The binder covers a patch of the bacterial 3-deoxy-D-manno-octulosonate 8-phosphate phosphatase KdsC where an exposed strand edge runs between helices rich in lysine and arginine.

Target sequence: MRVERLPSPVRALICDFDGVLTDNRVIVREDGLESVVCDRSDGLGLQMVRDAGVAVGVLSKERNPVVAARCKKLGIECVQGIDDKLPKLRSWAERLGFGLDSVVYVGNDVNDVACIEASGCGVAVADAYEPALAAADFVLERRGGFGAVRELCDLILARRAQG

Starting minibinder, 73 residues: MKFRIAVIRFENGDLVVVVYDENGREYFTIQKFGEDYGPNPEVKEVEIYDVDVESEEELDRVVDELIREALAQ

Folding the sequences together gives this model.
Amino acid sequence: MRVERLPSPVRALICDFDGVLTDNRVIVREDGLESVVCDRSDGLGLQMVRDAGVAVGVLSKERNPVVAARCKKLGIECVQGIDDKLPKLRSWAERLGFGLDSVVYVGNDVNDVACIEASGCGVAVADAYEPALAAADFVLERRGGFGAVRELCDLILARRAQG
Amino acid sequence: MKFRIAVIRFENGDLVVVVYDENGREYFTIQKFGEDYGPNPEVKEVEIYDVDVESEEELDRVVDELIREALAQ
């Protein structure tokens, strides 16, 4: 069962942004401003997991302010503009007081592989690219930006209910 | 390696830490948001630190310490 692959306990859920909380598409305006589409159910899922005592955040290479804007609305921490995610993930877990064994990481592409492999449970969205699919402990049924993160949040809550 | 770290506290409780490389280019940013969801909150305080570190790991430790200090205020 996928729930059994999650850490006991799950202390943090860290998400990539593009292709995980979004469908990896961007509306690019003539003035260079960009917009993305996020799934409302993902937002509710993240809030439910945070309210259950799990640290929640976004780790993104993207410098686009839409990342921070989404995270601000959800009240979750974000680290953005980074080229190498794994050292930042380690530093983040250390700051929160635990090791990567208690971290669930969800990603979709080559830049997520190190975090997927190093985390207690590395997860890929259904439409992730092959490197992330190959590295993941399991693959979600839903696509990025179409409820994948909500699906994972529901699994995390089920894991916590088992004790 | 030389970095400039801006620790920006906002009146609504938001905390933003921006790390700049020695050329002044944004290297990475950490953002922790408070309970007040207002857009474009007013800046309360900006603290600037110039650091010279031996590694990315040392940079991360400095940044994490600055975050802890800022949240304790």
């Amino acid at each position: 069962m996928r729930v059994e692959r999650l850490p006991s306990p799950v202390r943090a859920l860290i998400c990539d942004f593009d292709g995980v909380l979004t469908d990896n598409r961007v509306i690019v305006r003539e003035d260079g401003l960009e917009s993305v589409v996020c799934d409302r159910s993902d937002g509710l899922g993240l809030q439910m997991v945070r309210d259950a005592g799990v640290a929640v955040g976004v780790l993104s290479k993207e410098r686009n302010p839409v990342v921070a804007a989404r995270c601000k609305k959800l009240g979750i921490e974000c680290v953005q503009g980074i080229d190498d995610k794994l050292p930042k993930l380690r530093s983040w877990a250390e700051r929160l007081g635990f090791g990567l064994d208690s971290v669930v990481y969800v990603g979709n592409d080559v830049n997520d592989v190190a975090c997927i492999e190093a985390s207690g449970c590395g997860v890929a969205v259904a439409d992730a690219y092959e490197p992330a699919l190959a590295a993941a402990d399991f693959v979600l049924e839903r696509r990025g930006g179409f409820g994948a993160v909500r699906e994972l949040c529901d699994l995390i809550l089920a894991r916590r209910a088992q004790g | 390696m030389k970095f400039r770290i801006a620790v920006i506290r906002f009146e609504n409780g938001d905390l933003v830490v921006v790390v700049y490389d020695e050329n002044g280019r944004e290297y990475f940013t950490i953002q922790k948001f408070g309970e007040d969801y207002g857009p474009n909150p007013e800046v309360k305080e900006v603290e600037i630190y110039d650091v010279d570190v031996e590694s990315e790991e040392e940079l991360d430790r400095v940044v994490d310490e600055l975050i802890r200090e800022a949240l304790a205020q």

The binder's third strand pairs with that edge through backbone hydrogen bonds to target Cys78 and Gln80. The loop that follows lies over target Lys72, and the binder's helix meets target Lys88, Ser91 and Arg95. All structures and binding outcomes here are computed, and none has been checked by experiment. Each variant is made from the best design so far, the incumbent, and compared with it.

What does N40D do at binder Asn40, a loop residue with no lasting target contact?

Prediction: The edit is expected to be harmless. The aspartate only grazes target Lys72, probably too loosely for the opposite charges to matter. The start remains the incumbent.

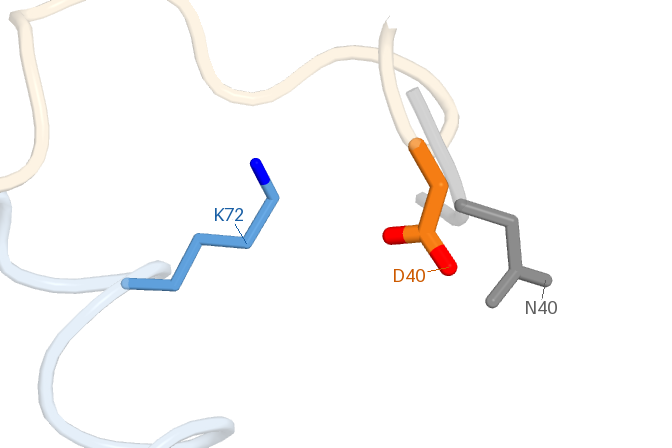
N40D beside target Lys72, with the old side chain gray, the new one orange and the target residue blue. Dashes in these pictures mark polar contacts in a single prediction; the text follows the consensus of the predictions, so the two can differ.

Binder Thr29 and Gln31 pair through their backbones with target Gln80 and Cys78, respectively. Gln31 also rests against Cys78 and hydrogen-bonds to Gln80. How does T29N+Q31I fare?

Prediction: It is a predicted loss, and the binder cannot be placed reliably. Isoleucine lacks glutamine's amide, and asparagine suits strands less than threonine does, so either edit could be responsible.

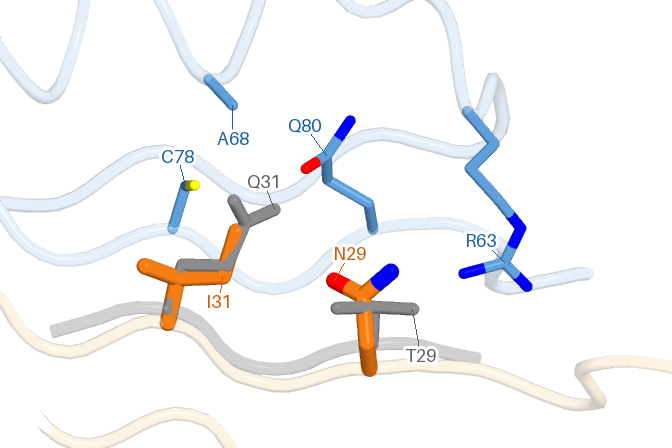
T29N+Q31I with target Arg63, Ala68, Cys78 and Gln80.

Arg68, in the binder's helix, just brushes target Arg95. What follows from R68G?

Prediction: Modelled binding holds about level. Glycine makes no lasting contact, while binder Pro39 gains a backbone hydrogen bond to target Lys72. The arginine seems to contribute little, and the incumbent stays.

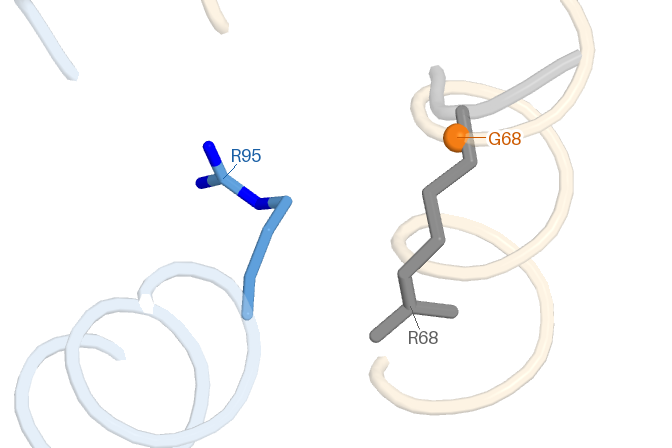
R68G near target Arg95.

What if D36K reverses the charge of binder Asp36, a loop residue that grazes target Lys72?

Prediction: No real change is expected, and the edit is not kept. The lysine finds no steady partner, suggesting that this position lies outside the working interface.

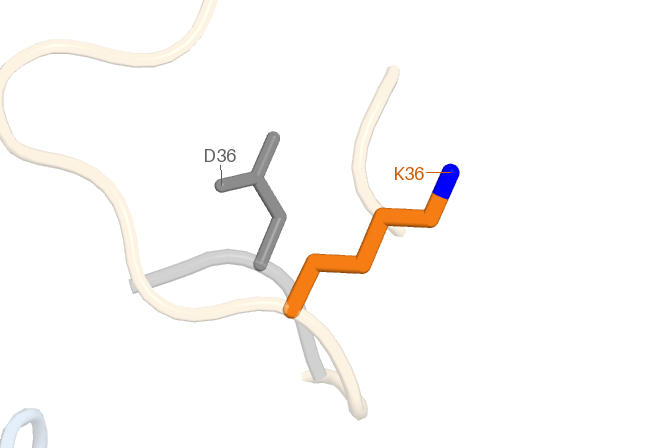
D36K, with no target residue near enough to draw.

Phe28, on the binder's pairing strand, lies against target Ile82 and Lys88. What is the effect of F28Q?

Prediction: The edit is predicted to diminish binding, and the bound arrangement becomes uncertain. The ring probably covers the isoleucine and the lysine's hydrocarbon stem in a way that a polar amide cannot.

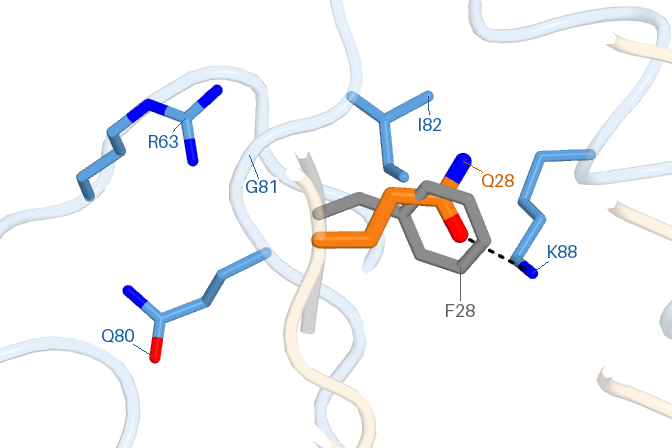
F28Q with target Arg63, Gln80, Gly81, Ile82 and Lys88.

Along the same strand, binder Ile30 rests on target Val79. How does I30K compare?

Prediction: A large loss is predicted, with no dependable placement of the binder. Lysine would likely bury a charge against a hydrophobic side chain, giving up water with little compensation.

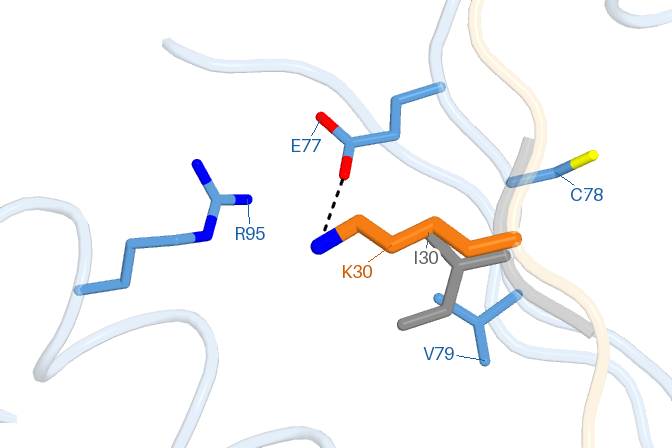
I30K with target Glu77, Cys78, Val79 and Arg95.

The binder's loop lays Tyr37 against target Lys72 and Lys73. What does Y37E bring?

Prediction: It is about equal by the score, so tyrosine stays. Glutamate only skims target Lys73. Attraction to the basic surface may offset the lost packing, or that packing may be worth little.

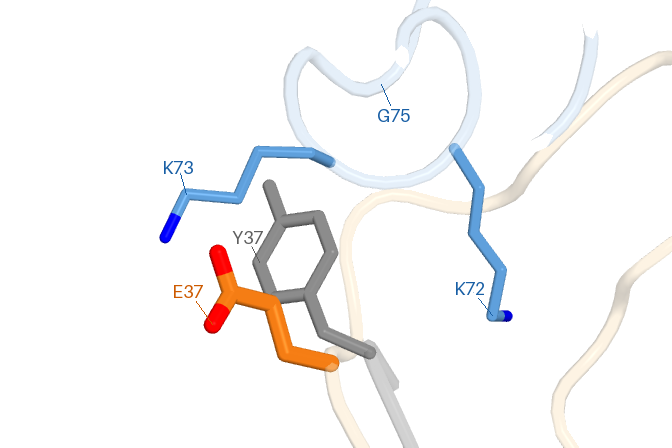
Y37E with target Lys72, Lys73 and Gly75.

Asp14, on the binder's second strand, forms a salt bridge with target Lys72, while binder Phe28 covers target Ile82 and Lys88. What happens with D14Q+F28D?

Prediction: The pair is expected to hurt badly. No trustworthy complex emerges, and this variant alone cannot separate removal of the salt bridge from removal of the ring.

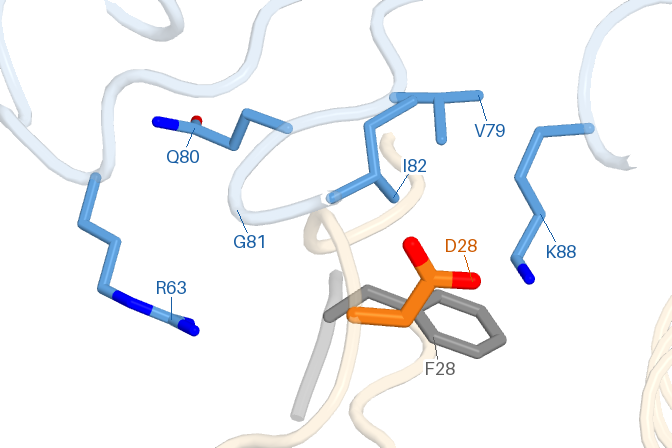
F28D in the double variant, laid onto the incumbent's pose, near target Val79, Ile82 and Lys88.

What about F28D alone, replacing the binder ring that meets target Ile82 and Lys88?

Prediction: This too is far inferior by the score, again without a reliable pose. F28D is thus enough for a large predicted loss, leaving the effect of D14Q unknown. Aspartate fares worse than glutamine, plausibly because a short, charged side chain suits a hydrophobic contact even less, despite the nearby lysine.

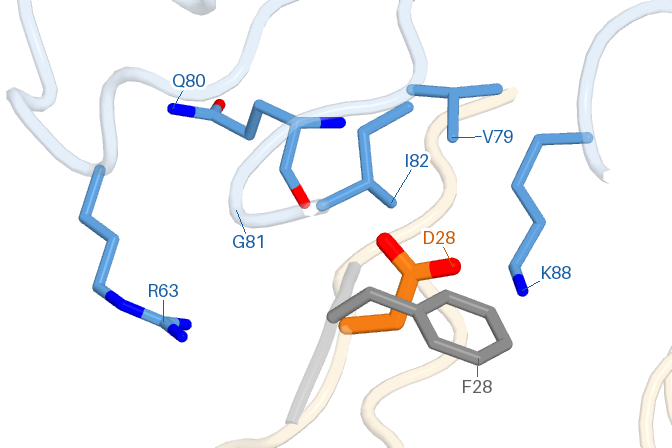
F28D alone, laid onto the incumbent's pose, near target Val79, Ile82 and Lys88.

Asp64, in the binder's helix, hydrogen-bonds to target Ser91 and lies against target Arg95, with which it forms a salt bridge. How does D64N fare?

Prediction: It is predicted to boost binding. Asparagine gives up the salt bridge but stays against target Arg95, hydrogen-bonding to it and to both the side chain and backbone of Ser91. An amide can donate as well as accept hydrogen bonds, which may explain the better fit. This variant becomes the incumbent.

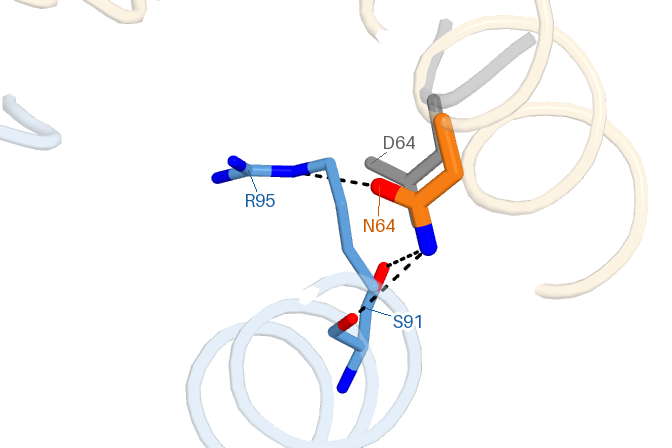
D64N with target Ser91 and Arg95.

Binder Tyr27, on the pairing strand, and Gly38, in the loop, make backbone hydrogen bonds to target Arg63 and Lys72, respectively. What comes of Y27L+G38E?

Prediction: The result is a large predicted gain, and both edits join D64N in the incumbent. Leucine keeps the bond to target Arg63, while glutamate only grazes Lys72. Binder Gln31 stops packing against target Cys78, and binder Glu56 loses its salt bridge to target Lys88. These contacts do not explain the gain, and neither edit can be credited alone.

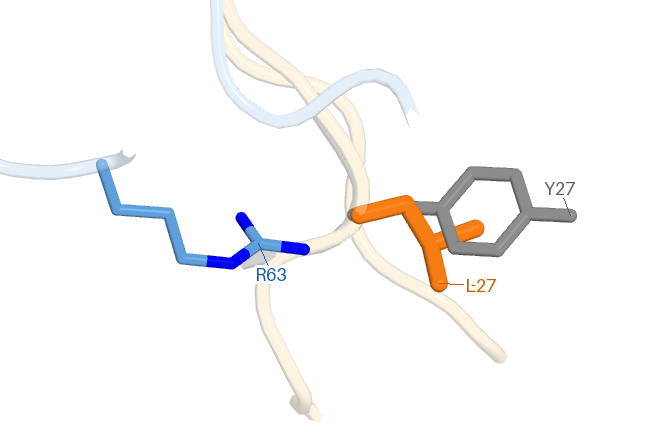
Y27L beside target Arg63.

In the incumbent's loop, Glu35 forms a salt bridge with target Arg50 but sits near the like charge of target Asp51. What does shortening it by E35D do?

Prediction: The edit is predicted to be harmless, though it is not adopted. Aspartate makes no steady contact, so an attraction and a repulsion vanish together and perhaps cancel.

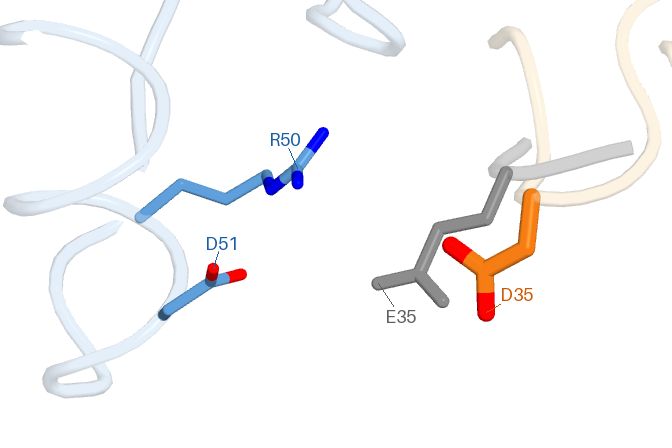
E35D with target Arg50 and Asp51.

Binder Pro41, in a loop, brushes target Lys72. Asp60, in the binder's helix, rests on target Lys88 and Ser91 and forms a salt bridge with the lysine. How does P41E+D60T compare?

Prediction: Binding is predicted to diminish sharply. Threonine keeps only the contact with target Ser91, and binder Pro39 loses its backbone bond to target Lys72. Binder Glu41, Asp14 and Glu38 all gain contacts with that lysine, and binder Arg68 settles against target Arg95, without making up the difference. Losing the hold on target Lys88 is a plausible cause, but removing proline may also loosen the loop.

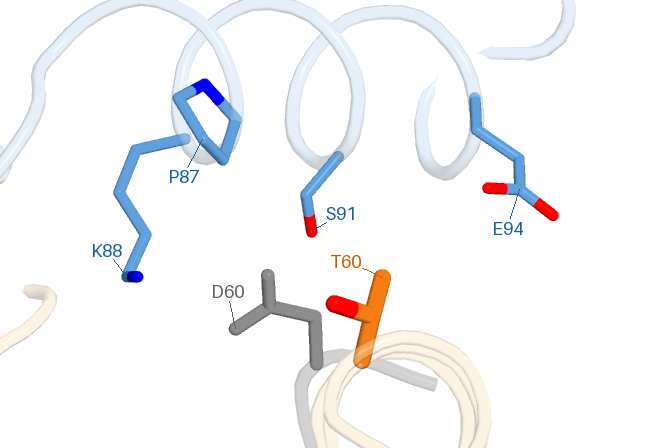
D60T with target Pro87, Lys88, Ser91 and Glu94.

On the pairing strand, binder Leu27 bonds through its backbone to target Arg63, and binder Ile30 sits on target Val79. What does the isomer swap L27I+I30L do?

Prediction: It is expected to hurt. Both contacts persist, and binder Gln31 regains its packing against target Cys78, so the contacts offer no explanation. Side-chain branching may matter at either position.

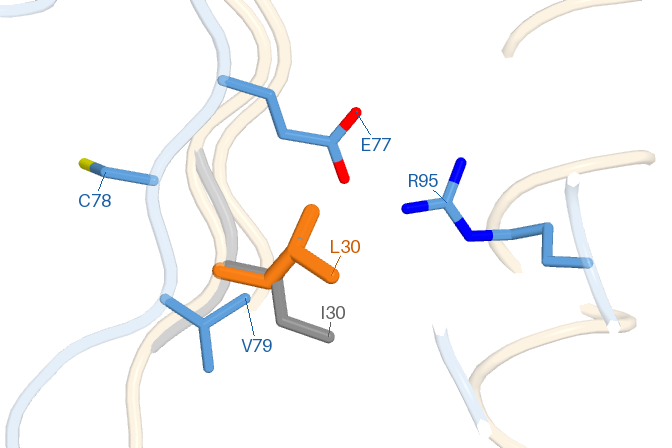
I30L with target Glu77, Cys78, Val79 and Arg95.

Phe33, in the binder's loop, touches target Ala68, Cys71, Lys72 and Gly75, and binder Leu27 has its backbone bond to target Arg63. What follows from L27I+F33W?

Prediction: The variant is inferior by the score. Tryptophan keeps the ring's contacts, reaches target Ile76 and hydrogen-bonds to its backbone, and binder Asp14, Gln31 and Glu38 gain contacts too. Isoleucine, however, only skims target Arg63, Gly81 and Ile82. Suspicion falls on L27I, shared with the previous variant, but neither variant isolates it.

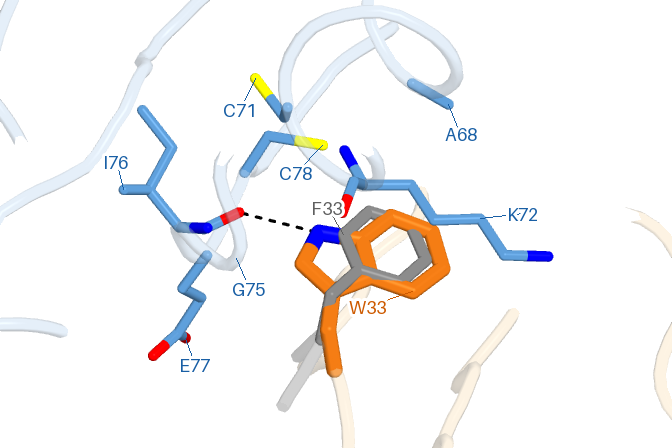
F33W with target Ala68, Cys71, Lys72, Gly75 and Ile76.

What if F33V shrinks the same binder residue, whose ring meets target Ala68, Cys71, Lys72 and Gly75?

Prediction: Computed binding is essentially unchanged, and phenylalanine stays. Valine still touches target Lys72 and Gly75. Binder Gln31 trades its hydrogen bond to target Gln80 for one to the backbone of target Ala68 and leans on Lys72, perhaps compensating for the missing ring.

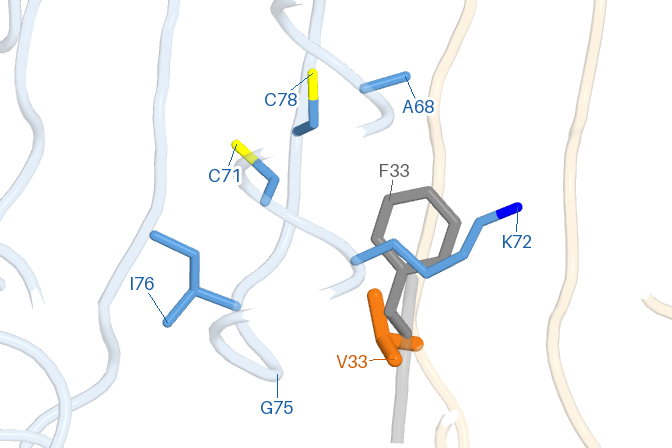
F33V with target Ala68, Cys71, Lys72 and Gly75.

Binder Glu35 is attracted to target Arg50 and repelled by target Asp51. What does the charge reversal E35R do?

Prediction: It is predicted to be helpful, and the incumbent takes it on. Arginine forms a salt bridge with target Asp51 and lies against Arg50 despite their like charges. Since an attraction and a repulsion remain, the advantage may come from the longer side chain's packing or a better-placed bridge.

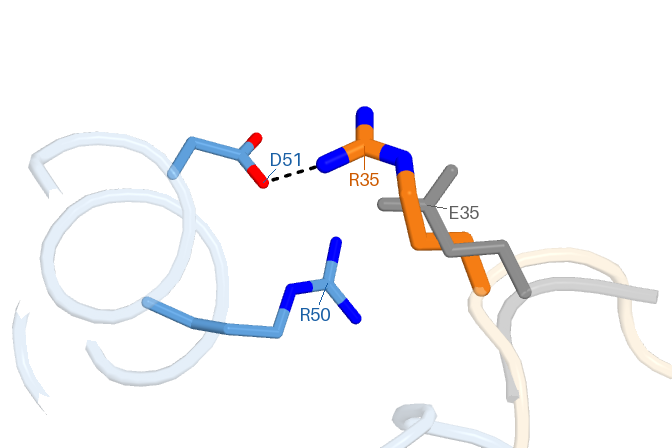
E35R with target Arg50 and Asp51.

In the binder's helix, Asn64 hydrogen-bonds to target Ser91 and Arg95, and both it and binder Ile67 rest on that arginine. How does N64Y+I67Q fare?

Prediction: This is a large predicted loss. Tyrosine lies against target Ser91, Trp92 and Arg95 without the amide's hydrogen bonds, while glutamine bonds to target Glu77 and Arg95. Binder Asp60 gains a hydrogen bond to target Ser91, but binder Lys32 loses its packing and salt bridge with target Glu77, along with its closeness to Arg95. Either edit could be disturbing this polar network.

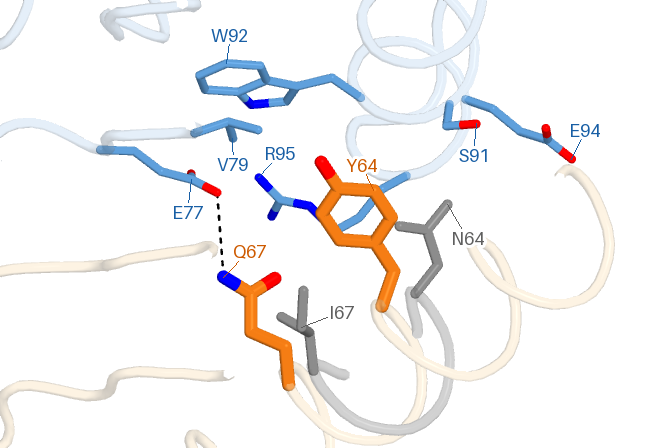
N64Y+I67Q with target Glu77, Ser91, Trp92 and Arg95.

The best design overall carries Y27L+E35R+G38E+D64N. It is far superior to the start by the score, and its interface is predicted with confidence.

Final sequence: MKFRIAVIRFENGDLVVVVYDENGRELFTIQKFGRDYEPNPEVKEVEIYDVDVESEEELDRVVNELIREALAQ

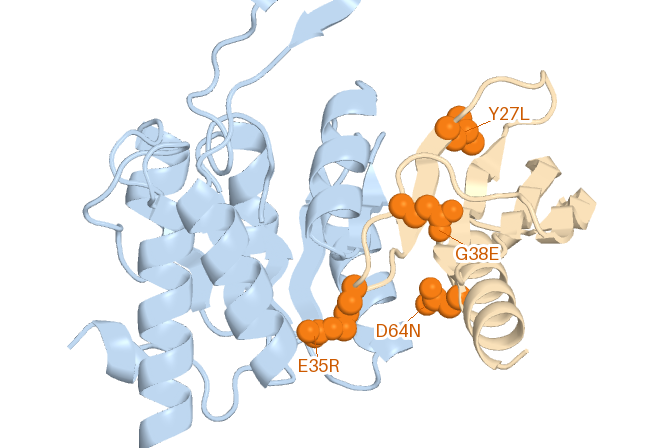
The whole final complex, with the target pale blue, the binder pale orange and the side chains that differ from the start as orange spheres.

The predictions favor a binder strand that pairs with target Cys78 and Gln80 through Gln31 and Thr29, and that sets hydrophobic side chains alongside: Phe28 against target Ile82 and Lys88, and Ile30 against target Val79. On the binder's helix, they favor a neutral amide at 64 for target Ser91 and Arg95. Keeping binder Asp60 for target Lys88 and binder Ile67 for target Arg95 also looks prudent, although that evidence comes from paired edits. Arginine is preferred at binder position 35, facing target Arg50 and Asp51, and binder Leu27 and Glu38 are favored together.

Binder positions 36, 37, 40 and 68 tolerate the edits tried, and 33 accepts the smaller valine. The clearest things to avoid, by these predictions, are a polar or acidic side chain at binder position 28 and a positive charge at 30. The pairs T29N+Q31I, P41E+D60T and N64Y+I67Q are also disfavored, as are both variants carrying L27I, even where they add contacts.